# Tuning a nanobody against a DUF2200 protein

The target is a DUF2200 domain-containing protein from Lactobacillales, possibly one domain of it: MKEEVDEIICWLTGYSQTELEYQLQKQVTFEQFFAEAPVPNPSRSLITGVVCGVRVEDIEDNLMKEIRYLDKMIDELAKGKKMEKILRS

The starting binder is a nanobody (VHH): QVQLQESGGGLVQAGGSLRLSCKASGILFILNDMTWYRQAPGKERELVALIDLLRKIKTVDSVKGRFTISRDNVQNTVYLEMNNLKPEDTAVYYCNARFTYFGKDYWGQGTQVTVSS

A model of the two together, with the target as the first chain:
């Protein structure tokens, strides 16, 4: 479960496991967390659908969109979606 | 600076309803487990309901079916919908955020809920 959450975050941001743990230990804001992402995954634009009443592909604010990508992927994990379907290719 | 601010408490008659809110700032909210605790006078603080980062819910038996926890990860807010309130629900209700990666807890200041008969 934690391992799968880590995998989602690393896929989305390009952080290595060590870089992820470092960023999380610093207790950075979401703004800093996504701004320092080394290789944002271009396939994240394939993430569509609704989470918390908001359609992800319709969000214009870049930071809010990144937060909602992560939120959508965690929601899919919680609903039992297989990792190969969550991590778009 | 981490801040958790509870709101929505107050005085209500038995059988009534309240909705508590806890707005968080200064944390990676999505990566925190969120819990409501309560503490009645002279009693130990007790867990009421928990919603983890995967949206799995735990609710204590004494409030099951009456209280519902939920979260909004964009608004950084956790809610407690309290229905069919009883005098024994009278307590200060505290919001807690537990950062799953390092086991660090953050606490709000609490909001008073008073249920009169």
């Amino acid at each position: 479960m934690k391992e799968e959450v880590d995998e989602i975050i690393c896929w989305l941001t390009g952080y290595s496991q060590t870089e992820l743990e470092y960023q999380l230990q610093k207790q950075v804001t979401f703004e800093q967390f996504f701004a320092e992402a080394p290789v944002p995954n271009p396939s994240r634009s394939l993430i569509t659908g609704v989470v918390c009443g908001v359609r992800v592909e319709d969000i214009e604010d870049n930071l809010m969109k990144e937060i909602r990508y992560l939120d959508k992927m965690i929601d899919e994990l919680a609903k039992g979606k297989k990792m190969e379907k969550i991590l778009r290719s | 600076q981490v801040q958790l601010q509870e709101s929505g408490g107050g005085l209500v008659q038995a059988g009534g309803s309240l909705r508590l809110s806890c707005k968080a700032s200064g944390i990676l909210f999505i990566l925190n487990d969120m819990t409501w605790y309560r503490q009645a006078p002279g009693k130990e603080r007790e867990l009421v309901a928990l919603i983890d980062l995967l949206r799995k819910i735990k609710t204590v038996d004494s409030v099951k079916g009456r209280f519902t926890i939920s979260r909004d990860n964009v608004q950084n807010t956790v809610y407690l919908e309290m229905n069919n309130l009883k005098p024994e629900d009278t307590a200060v209700y505290y919001c807690n955020a537990r950062f799953t990666y390092f086991g660090k807890d953050y606490w709000g200041q609490g909001t008073q809920v008073t249920v009169s008969s």

The site is largely helical and hydrophobic, with some acidic side chains. In the binder's CDR1 loop, Leu28 and Ile30 lie against target Phe30, and Leu31 meets target Ile9. In CDR2, Leu53 and Leu54 reach target Val5, Met1 and Leu77, while Arg55 pairs with target Asp71 and Asp75. CDR3 gathers Phe99, Tyr101 and Phe102 around target Leu24. Numbering runs sequentially along each chain, without an antibody scheme.

Every structure and outcome here comes from computational prediction, and none from an experiment. Each mutant changes the binder and is compared with the running best, initially the starting design.

Mutant 1. The combination p.Leu28Val/p.Leu54Trp/p.Tyr101Ile is computed to be unfavorable. Leu28 touches target Phe30, Leu54 touches target Met1 and Leu77, and Tyr101 hydrogen-bonds to target Asp6. Isoleucine cannot supply that bond and tryptophan may crowd its neighbors, but the mutant has no reliable placement, and no single change can be blamed.

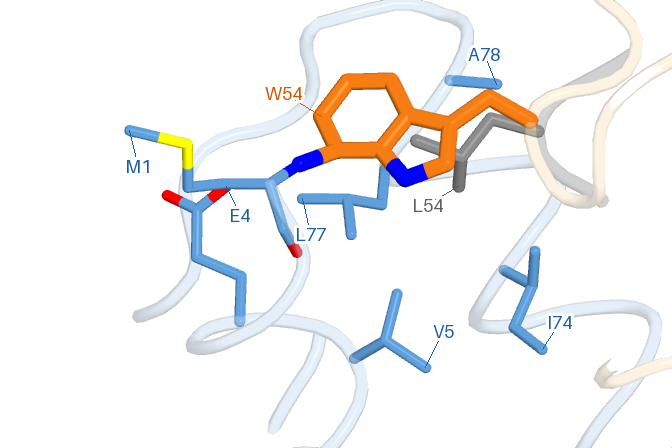
The p.Leu54Trp change, with the old side chain in gray, the new one in orange, and target residues including Met1, Leu77 and Ala78 in blue. The close-ups each come from a single predicted structure, whose polar contacts are dashed; the text goes by what most predictions agree on, which may be fewer bonds.

Mutant 2. On its own, p.Tyr101Thr is predicted to destabilize the complex. Besides bonding to target Asp6, the tyrosine rests against target Lys2 and Leu24. The new contacts are uncertain, but threonine, despite its hydroxyl, is probably too short to do the same jobs.

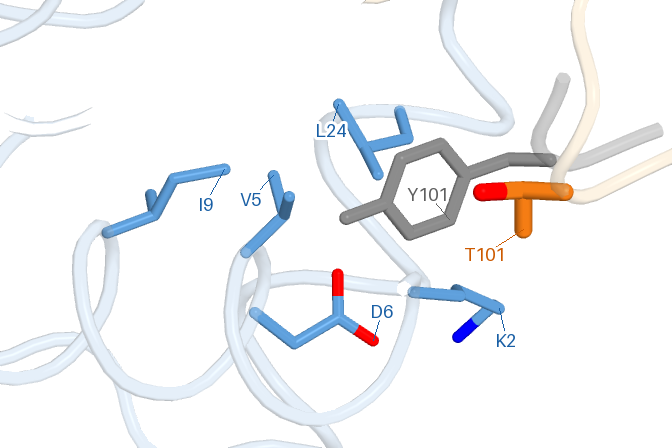
The p.Tyr101Thr change beside target Lys2, Asp6 and Leu24.

Mutant 3. The change p.Leu53Gln is computed to be unfavorable. Leucine makes a nonpolar contact with target Val5, for which a polar amide is likely a poor substitute. Where the glutamine would sit is unresolved.

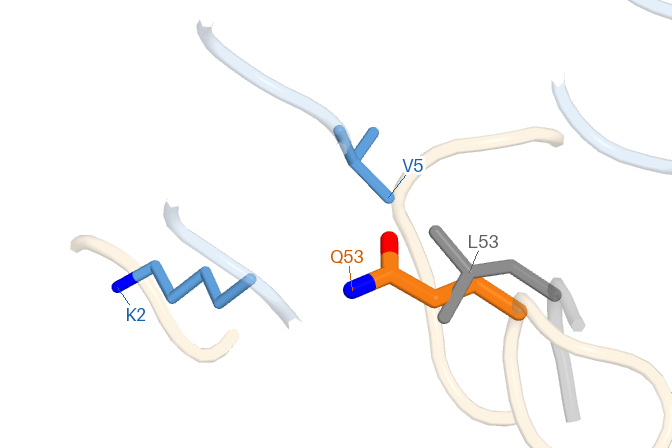
The p.Leu53Gln change with target Lys2 and Val5.

Mutant 4. In CDR1, p.Leu31Phe is predicted to stabilize the complex. Leucine reaches only Ile9 on the target, whereas phenylalanine keeps that contact and extends to Leu24, Phe30 and Leu70. The larger ring appears to fill hydrophobic space that leucine leaves open. This mutant becomes the running best.

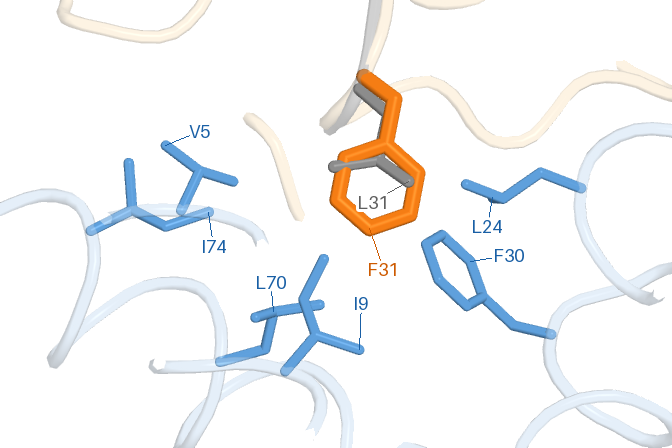
The p.Leu31Phe change among target Ile9, Leu24, Phe30 and Leu70.

Mutant 5. Together, p.Leu54Met/p.Arg55His/p.Tyr106Ser are computed to be strongly unfavorable. Leu54 contacts target Met1, Leu77 and Ala78, Arg55 forms salt bridges with target Asp71 and Asp75, and Tyr106 only grazes target Gln27. Histidine, shorter and mostly uncharged, probably cannot hold those bridges, though its effect is not isolated and the mutant's position is uncertain.

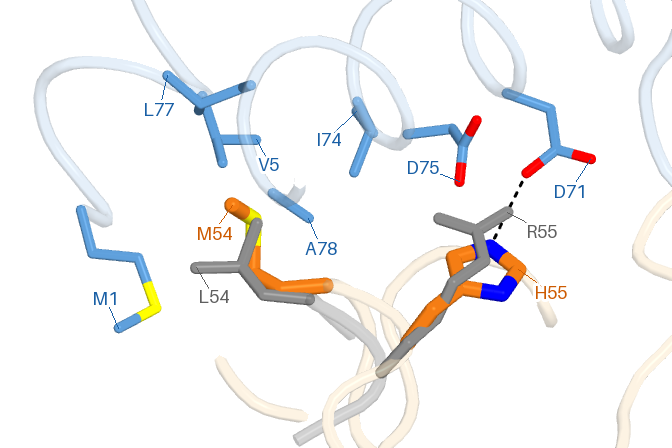
The p.Leu54Met/p.Arg55His changes near target Asp71, Asp75, Leu77 and Ala78.

Mutant 6. With p.Ile30Val, the complex is predicted to be greatly destabilized. The binder's isoleucine lies against target Phe30, Leu70 and Asp71, and no dependable arrangement emerges with valine. Only one carbon is lost, which suggests that this version of the loop relies on a close fit here.

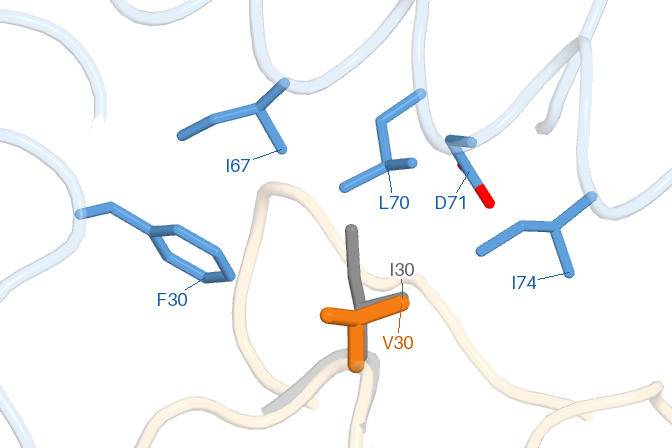
The p.Ile30Val change beside target Phe30, Leu70 and Asp71.

Mutant 7. The set p.Ile30Gly/p.Arg55His/p.Phe102Gly is computed to be highly unfavorable. It strips away the side chains facing target Phe30 and Leu70 in CDR1 and target Leu24 and Gln25 in CDR3, and replaces the salt-bridging arginine. The resulting geometry is unclear, and any of these losses could contribute.

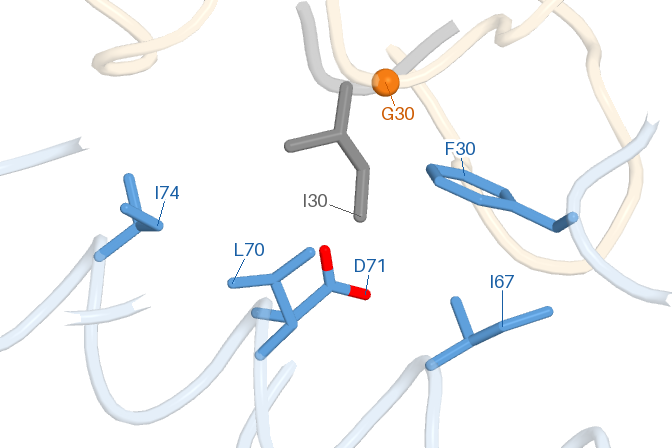
The p.Ile30Gly change with target Phe30, Ile67, Leu70 and Asp71.

Mutant 8. Next, p.Phe31Asn is predicted to destabilize the complex severely. The mutant cannot be placed with confidence, but a small amide seems ill suited to replace a ring surrounded by target Ile9, Leu24, Phe30 and Leu70. Burying a polar group without a hydrogen-bond partner is generally costly.

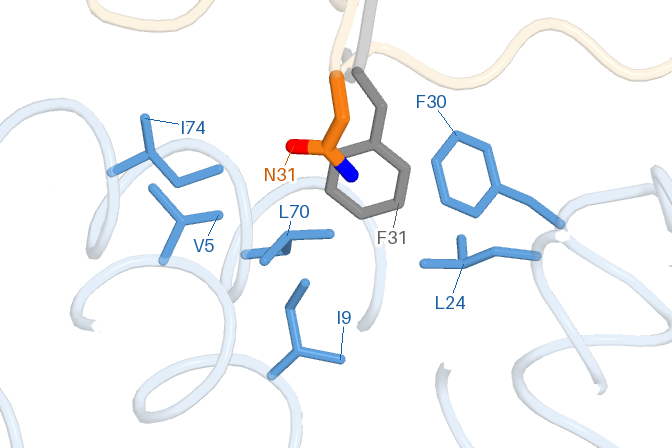
The p.Phe31Asn change, overlaid on the earlier design's pose, among target Ile9, Leu24, Phe30 and Leu70.

Mutant 9. Combining p.Leu28Thr/p.Phe102Trp/p.Tyr106Asn is computed to be unfavorable. Thr28 keeps target Phe30 but loses Thr29, Trp102 meets the same target Leu24 and Gln25 as before, and Asn106 makes no lasting contact. Elsewhere, Ile30 gains target Ile74, while Phe31 loses target Phe30 and Arg55 fits less closely against target Asp75. Those losses may outweigh the gain, but cannot be traced to one change.

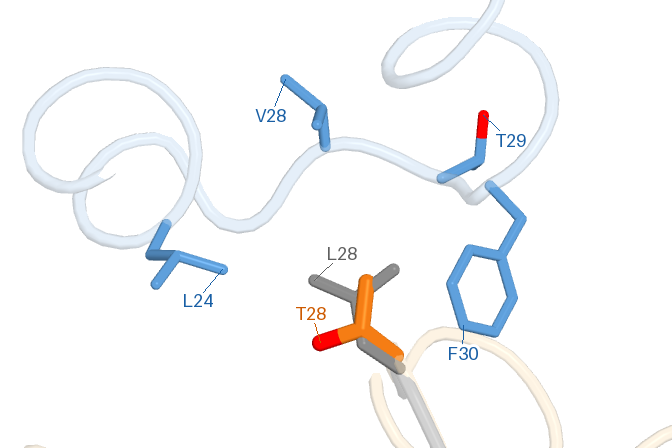
The p.Leu28Thr change near target Val28, Thr29 and Phe30.

Mutant 10. For p.Arg55Gly/p.Lys56Asp/p.Lys104Ala, the prediction is a large destabilization. Lys56 has no consistent partner and Lys104 only brushes target Gln27, so the loss of Arg55's salt bridges is a plausible cause. Making the binder more negative near target Asp71 and Asp75 could also hurt. The modelled complex is too uncertain to say more.

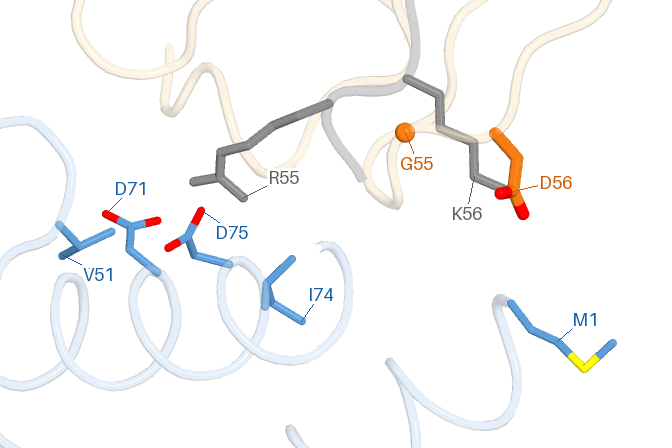
The p.Arg55Gly/p.Lys56Asp changes with target Asp71, Ile74 and Asp75.

Mutant 11. The changes p.Phe31Leu/p.Ile57Thr/p.Lys104Leu are computed to be very unfavorable. Ile57 and Lys104 have little or no contact with the target, while position 31 reverts to its starting residue. Giving up the ring's hydrophobic reach would fit mutant 4, although the new contacts are unknown and the other changes may share the cost.

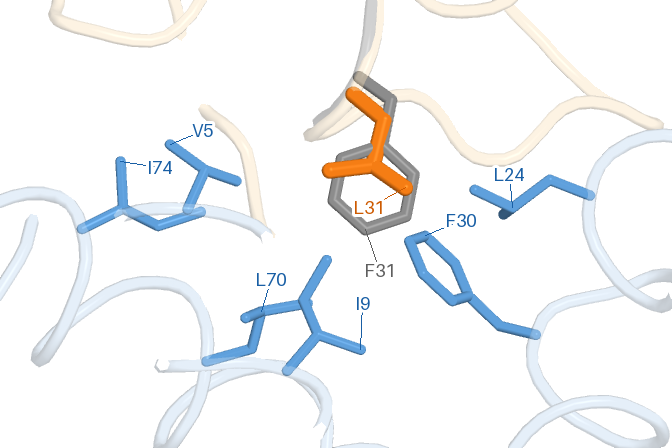
The p.Phe31Leu change among target Ile9, Leu24, Phe30 and Leu70.

Mutant 12. Together, p.Leu28Trp/p.Ile30Gly/p.Phe102Trp are predicted to stabilize the complex. The binder shifts on the target. Where Leu28 met target Thr29 and Phe30, Trp28 spreads across Phe30, Phe34, Ile67 and Leu70 and hydrogen-bonds to Asp71. Gly30 only skims that aspartate, and may make room for the tryptophan to take over isoleucine's former partners. Trp102 keeps target Leu24, trades Gln25 for Phe30 and Phe33, and hydrogen-bonds to the backbone of Val28. Binder Phe31 exchanges target Leu24 and Phe30 for Val5 and Ile74, and binder Leu53 moves from target Val5 to Ile74. Gly30 and Trp102 each appeared in an unfavorable mutant, so the benefit may depend on the combination. All three changes enter the running best.

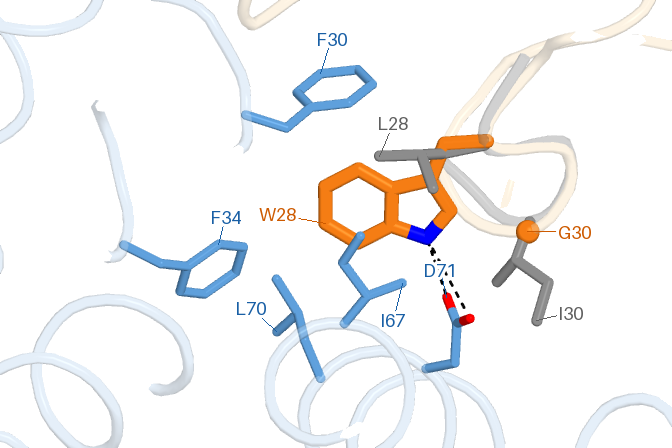
The p.Leu28Trp/p.Ile30Gly changes, with the old binder overlaid on the new pose, beside target Phe30, Phe34, Ile67, Leu70 and Asp71.

Mutant 13. The change p.Gly30Lys is computed to be strongly unfavorable. Glycine sits close to target Asp71, so a positive charge might seem attractive, yet no trustworthy binding geometry results. With Trp28 in place, there may be too little room for a long side chain.

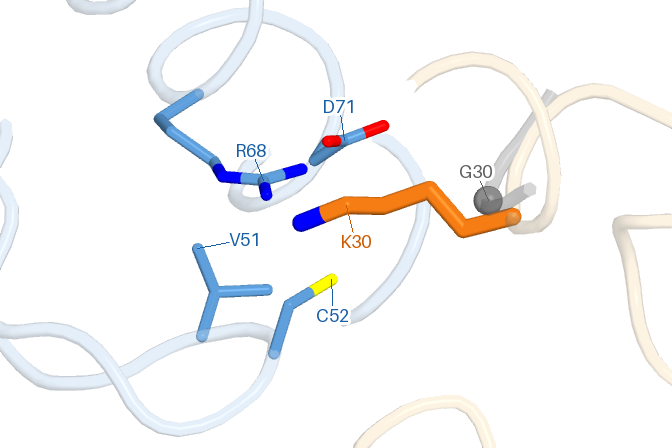
The p.Gly30Lys change, overlaid on the earlier design's pose, near target Cys52, Arg68 and Asp71.

Mutant 14. With p.Leu54Asn/p.Arg55Gly/p.Trp102Lys, the complex is predicted to be sharply destabilized. Leu54 now contacts target Val5, Leu77 and Ala78, Arg55 pairs with target Asp75, and Trp102 lies against target Leu24, Phe30 and Phe33. The mutant's placement is unresolved, but losing a salt bridge while turning hydrophobic residues polar probably harms several spots at once.

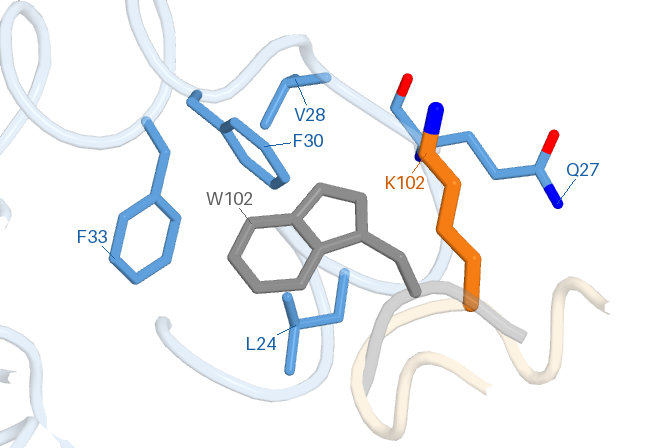
The p.Trp102Lys change, overlaid on the earlier design's pose, with target Leu24, Phe30 and Phe33.

Mutant 15. Taken alone, p.Leu54Met is computed to be unfavorable. Methionine retains target Leu77 and Ala78 but loses Val5. Both side chains are nonpolar, so the difference likely lies in shape, with branched leucine spanning this patch better than a flexible, linear chain.

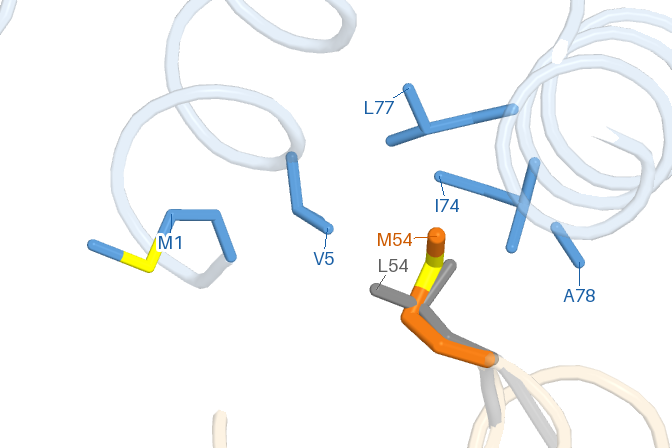
The p.Leu54Met change beside target Val5, Leu77 and Ala78.

Mutant 16. The combination p.Trp28Asn/p.Leu54Ile/p.Tyr101Asn is predicted to destabilize the complex greatly. Small amides replace the rings that cover target Phe30, Phe34 and Leu70 at position 28 and target Val5, Ile9 and Leu24 at position 101, while the branch point moves at position 54. Lost hydrophobic coverage is a reasonable guess, with no reliable structure to confirm it.

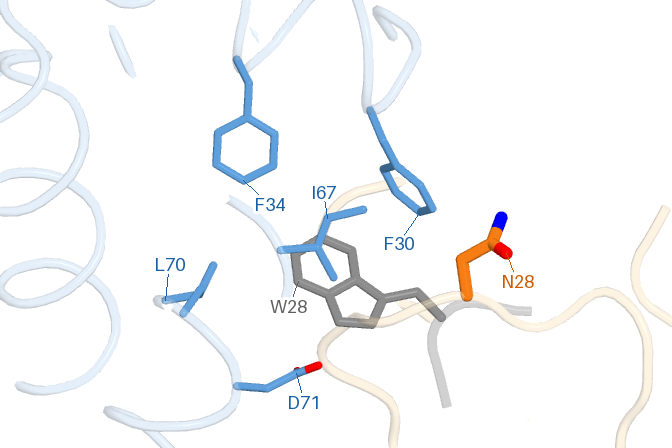
The p.Trp28Asn change, overlaid on the earlier design's pose, among target Phe30, Phe34, Leu70 and Asp71.

Mutant 17. In CDR3, p.Phe99Gly is computed to be favorable. Phenylalanine touches target Phe30, whereas glycine has no persistent partner. Binder Trp102 gains target Leu70 and gives up its hydrogen bond to the Val28 backbone. Removing the ring may let the tryptophan settle further into the hydrophobic surface, though the contacts do not fully explain the gain. Gly99 joins the running best.

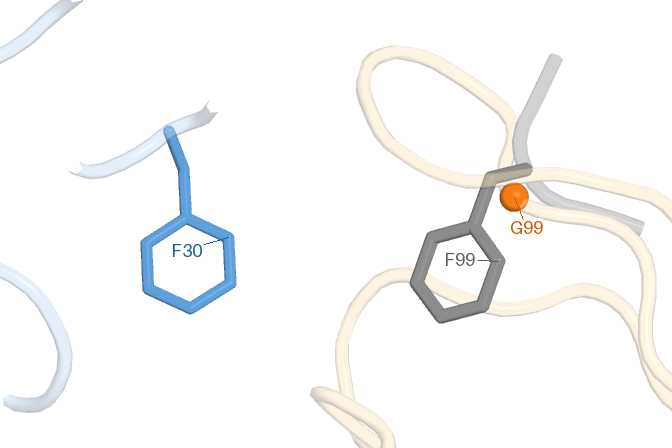
The p.Phe99Gly change next to target Phe30.

Mutant 18. The change p.Tyr101Gln is predicted to destabilize the complex strongly. Glutamine still hydrogen-bonds to target Asp6 and touches Ile9 and Leu24, but loses the close packing against Val5 and Asp6. Binder Leu54 also loses target Val5, and Trp102 loses target Leu70. The hydrogen bond alone seems insufficient without the ring's broad face.

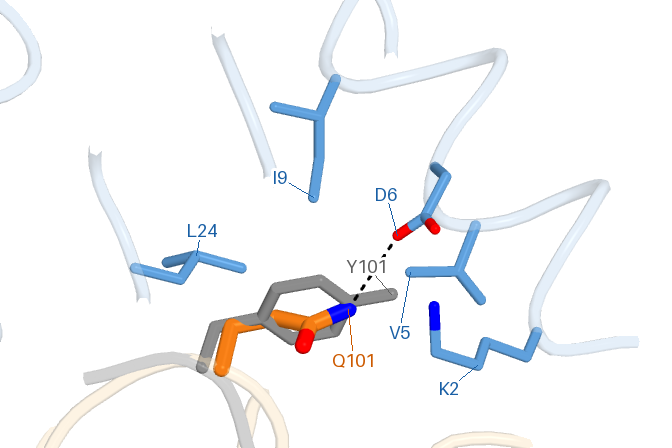
The p.Tyr101Gln change with target Val5, Asp6, Ile9 and Leu24.

Mutant 19. In CDR2, p.Leu53Gly is computed to be highly unfavorable. Leucine rests on target Ile74, and without it the binder has no well-defined position. Glycine removes that nonpolar surface and may also loosen the loop.

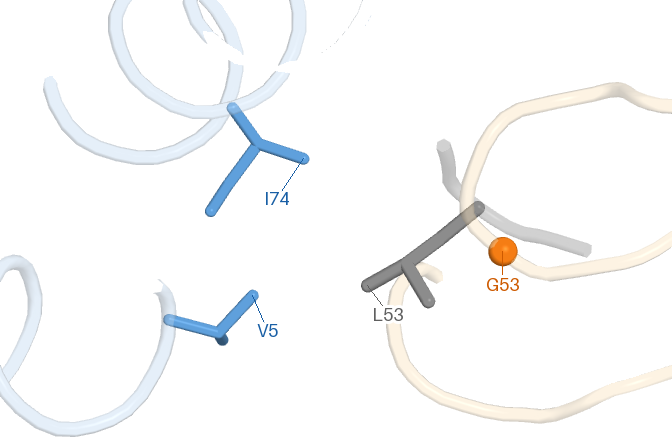
The p.Leu53Gly change beside target Val5 and Ile74.

The best design overall is mutant 17, which carries p.Leu28Trp/p.Ile30Gly/p.Leu31Phe/p.Phe99Gly/p.Phe102Trp. It is computed to be far more favorable than the start, and its interface is modelled with confidence.

Its sequence is: QVQLQESGGGLVQAGGSLRLSCKASGIWFGFNDMTWYRQAPGKERELVALIDLLRKIKTVDSVKGRFTISRDNVQNTVYLEMNNLKPEDTAVYYCNARGTYWGKDYWGQGTQVTVSS

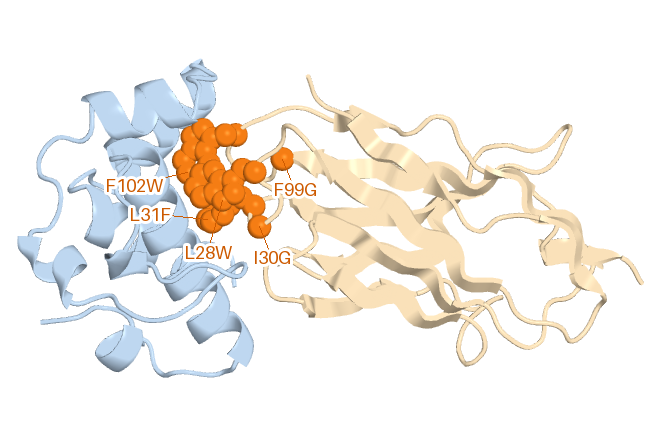
The whole final complex, with the target in pale blue, the binder in pale orange, and side chains that differ from the start as orange spheres.

The predictions favor a binder that covers this target's hydrophobic face with aromatic rings. Trp28 lies across target Phe30, Phe34, Ile67 and Leu70, Phe31 meets target Val5, Ile9, Leu70 and Ile74, and Trp102 covers target Leu24, Phe30, Phe33 and Leu70. Tyr101 pairs ring packing with a hydrogen bond to target Asp6, much as Trp28 does with target Asp71. Alongside these tryptophans, glycine is favored at binder positions 30 and 99, perhaps because it leaves them room.

In CDR2, the predictions favor leucine at position 53, against target Ile74, and at position 54, against target Met1, Val5, Leu77 and Ala78. They also support keeping Arg55 opposite target Asp75, although it is only ever replaced alongside other changes. They disfavor polar substitutes for the interface rings and leucines, lysine at position 30 beside Trp28, and trimming a hydrophobic side chain when no neighbor can take over its contacts.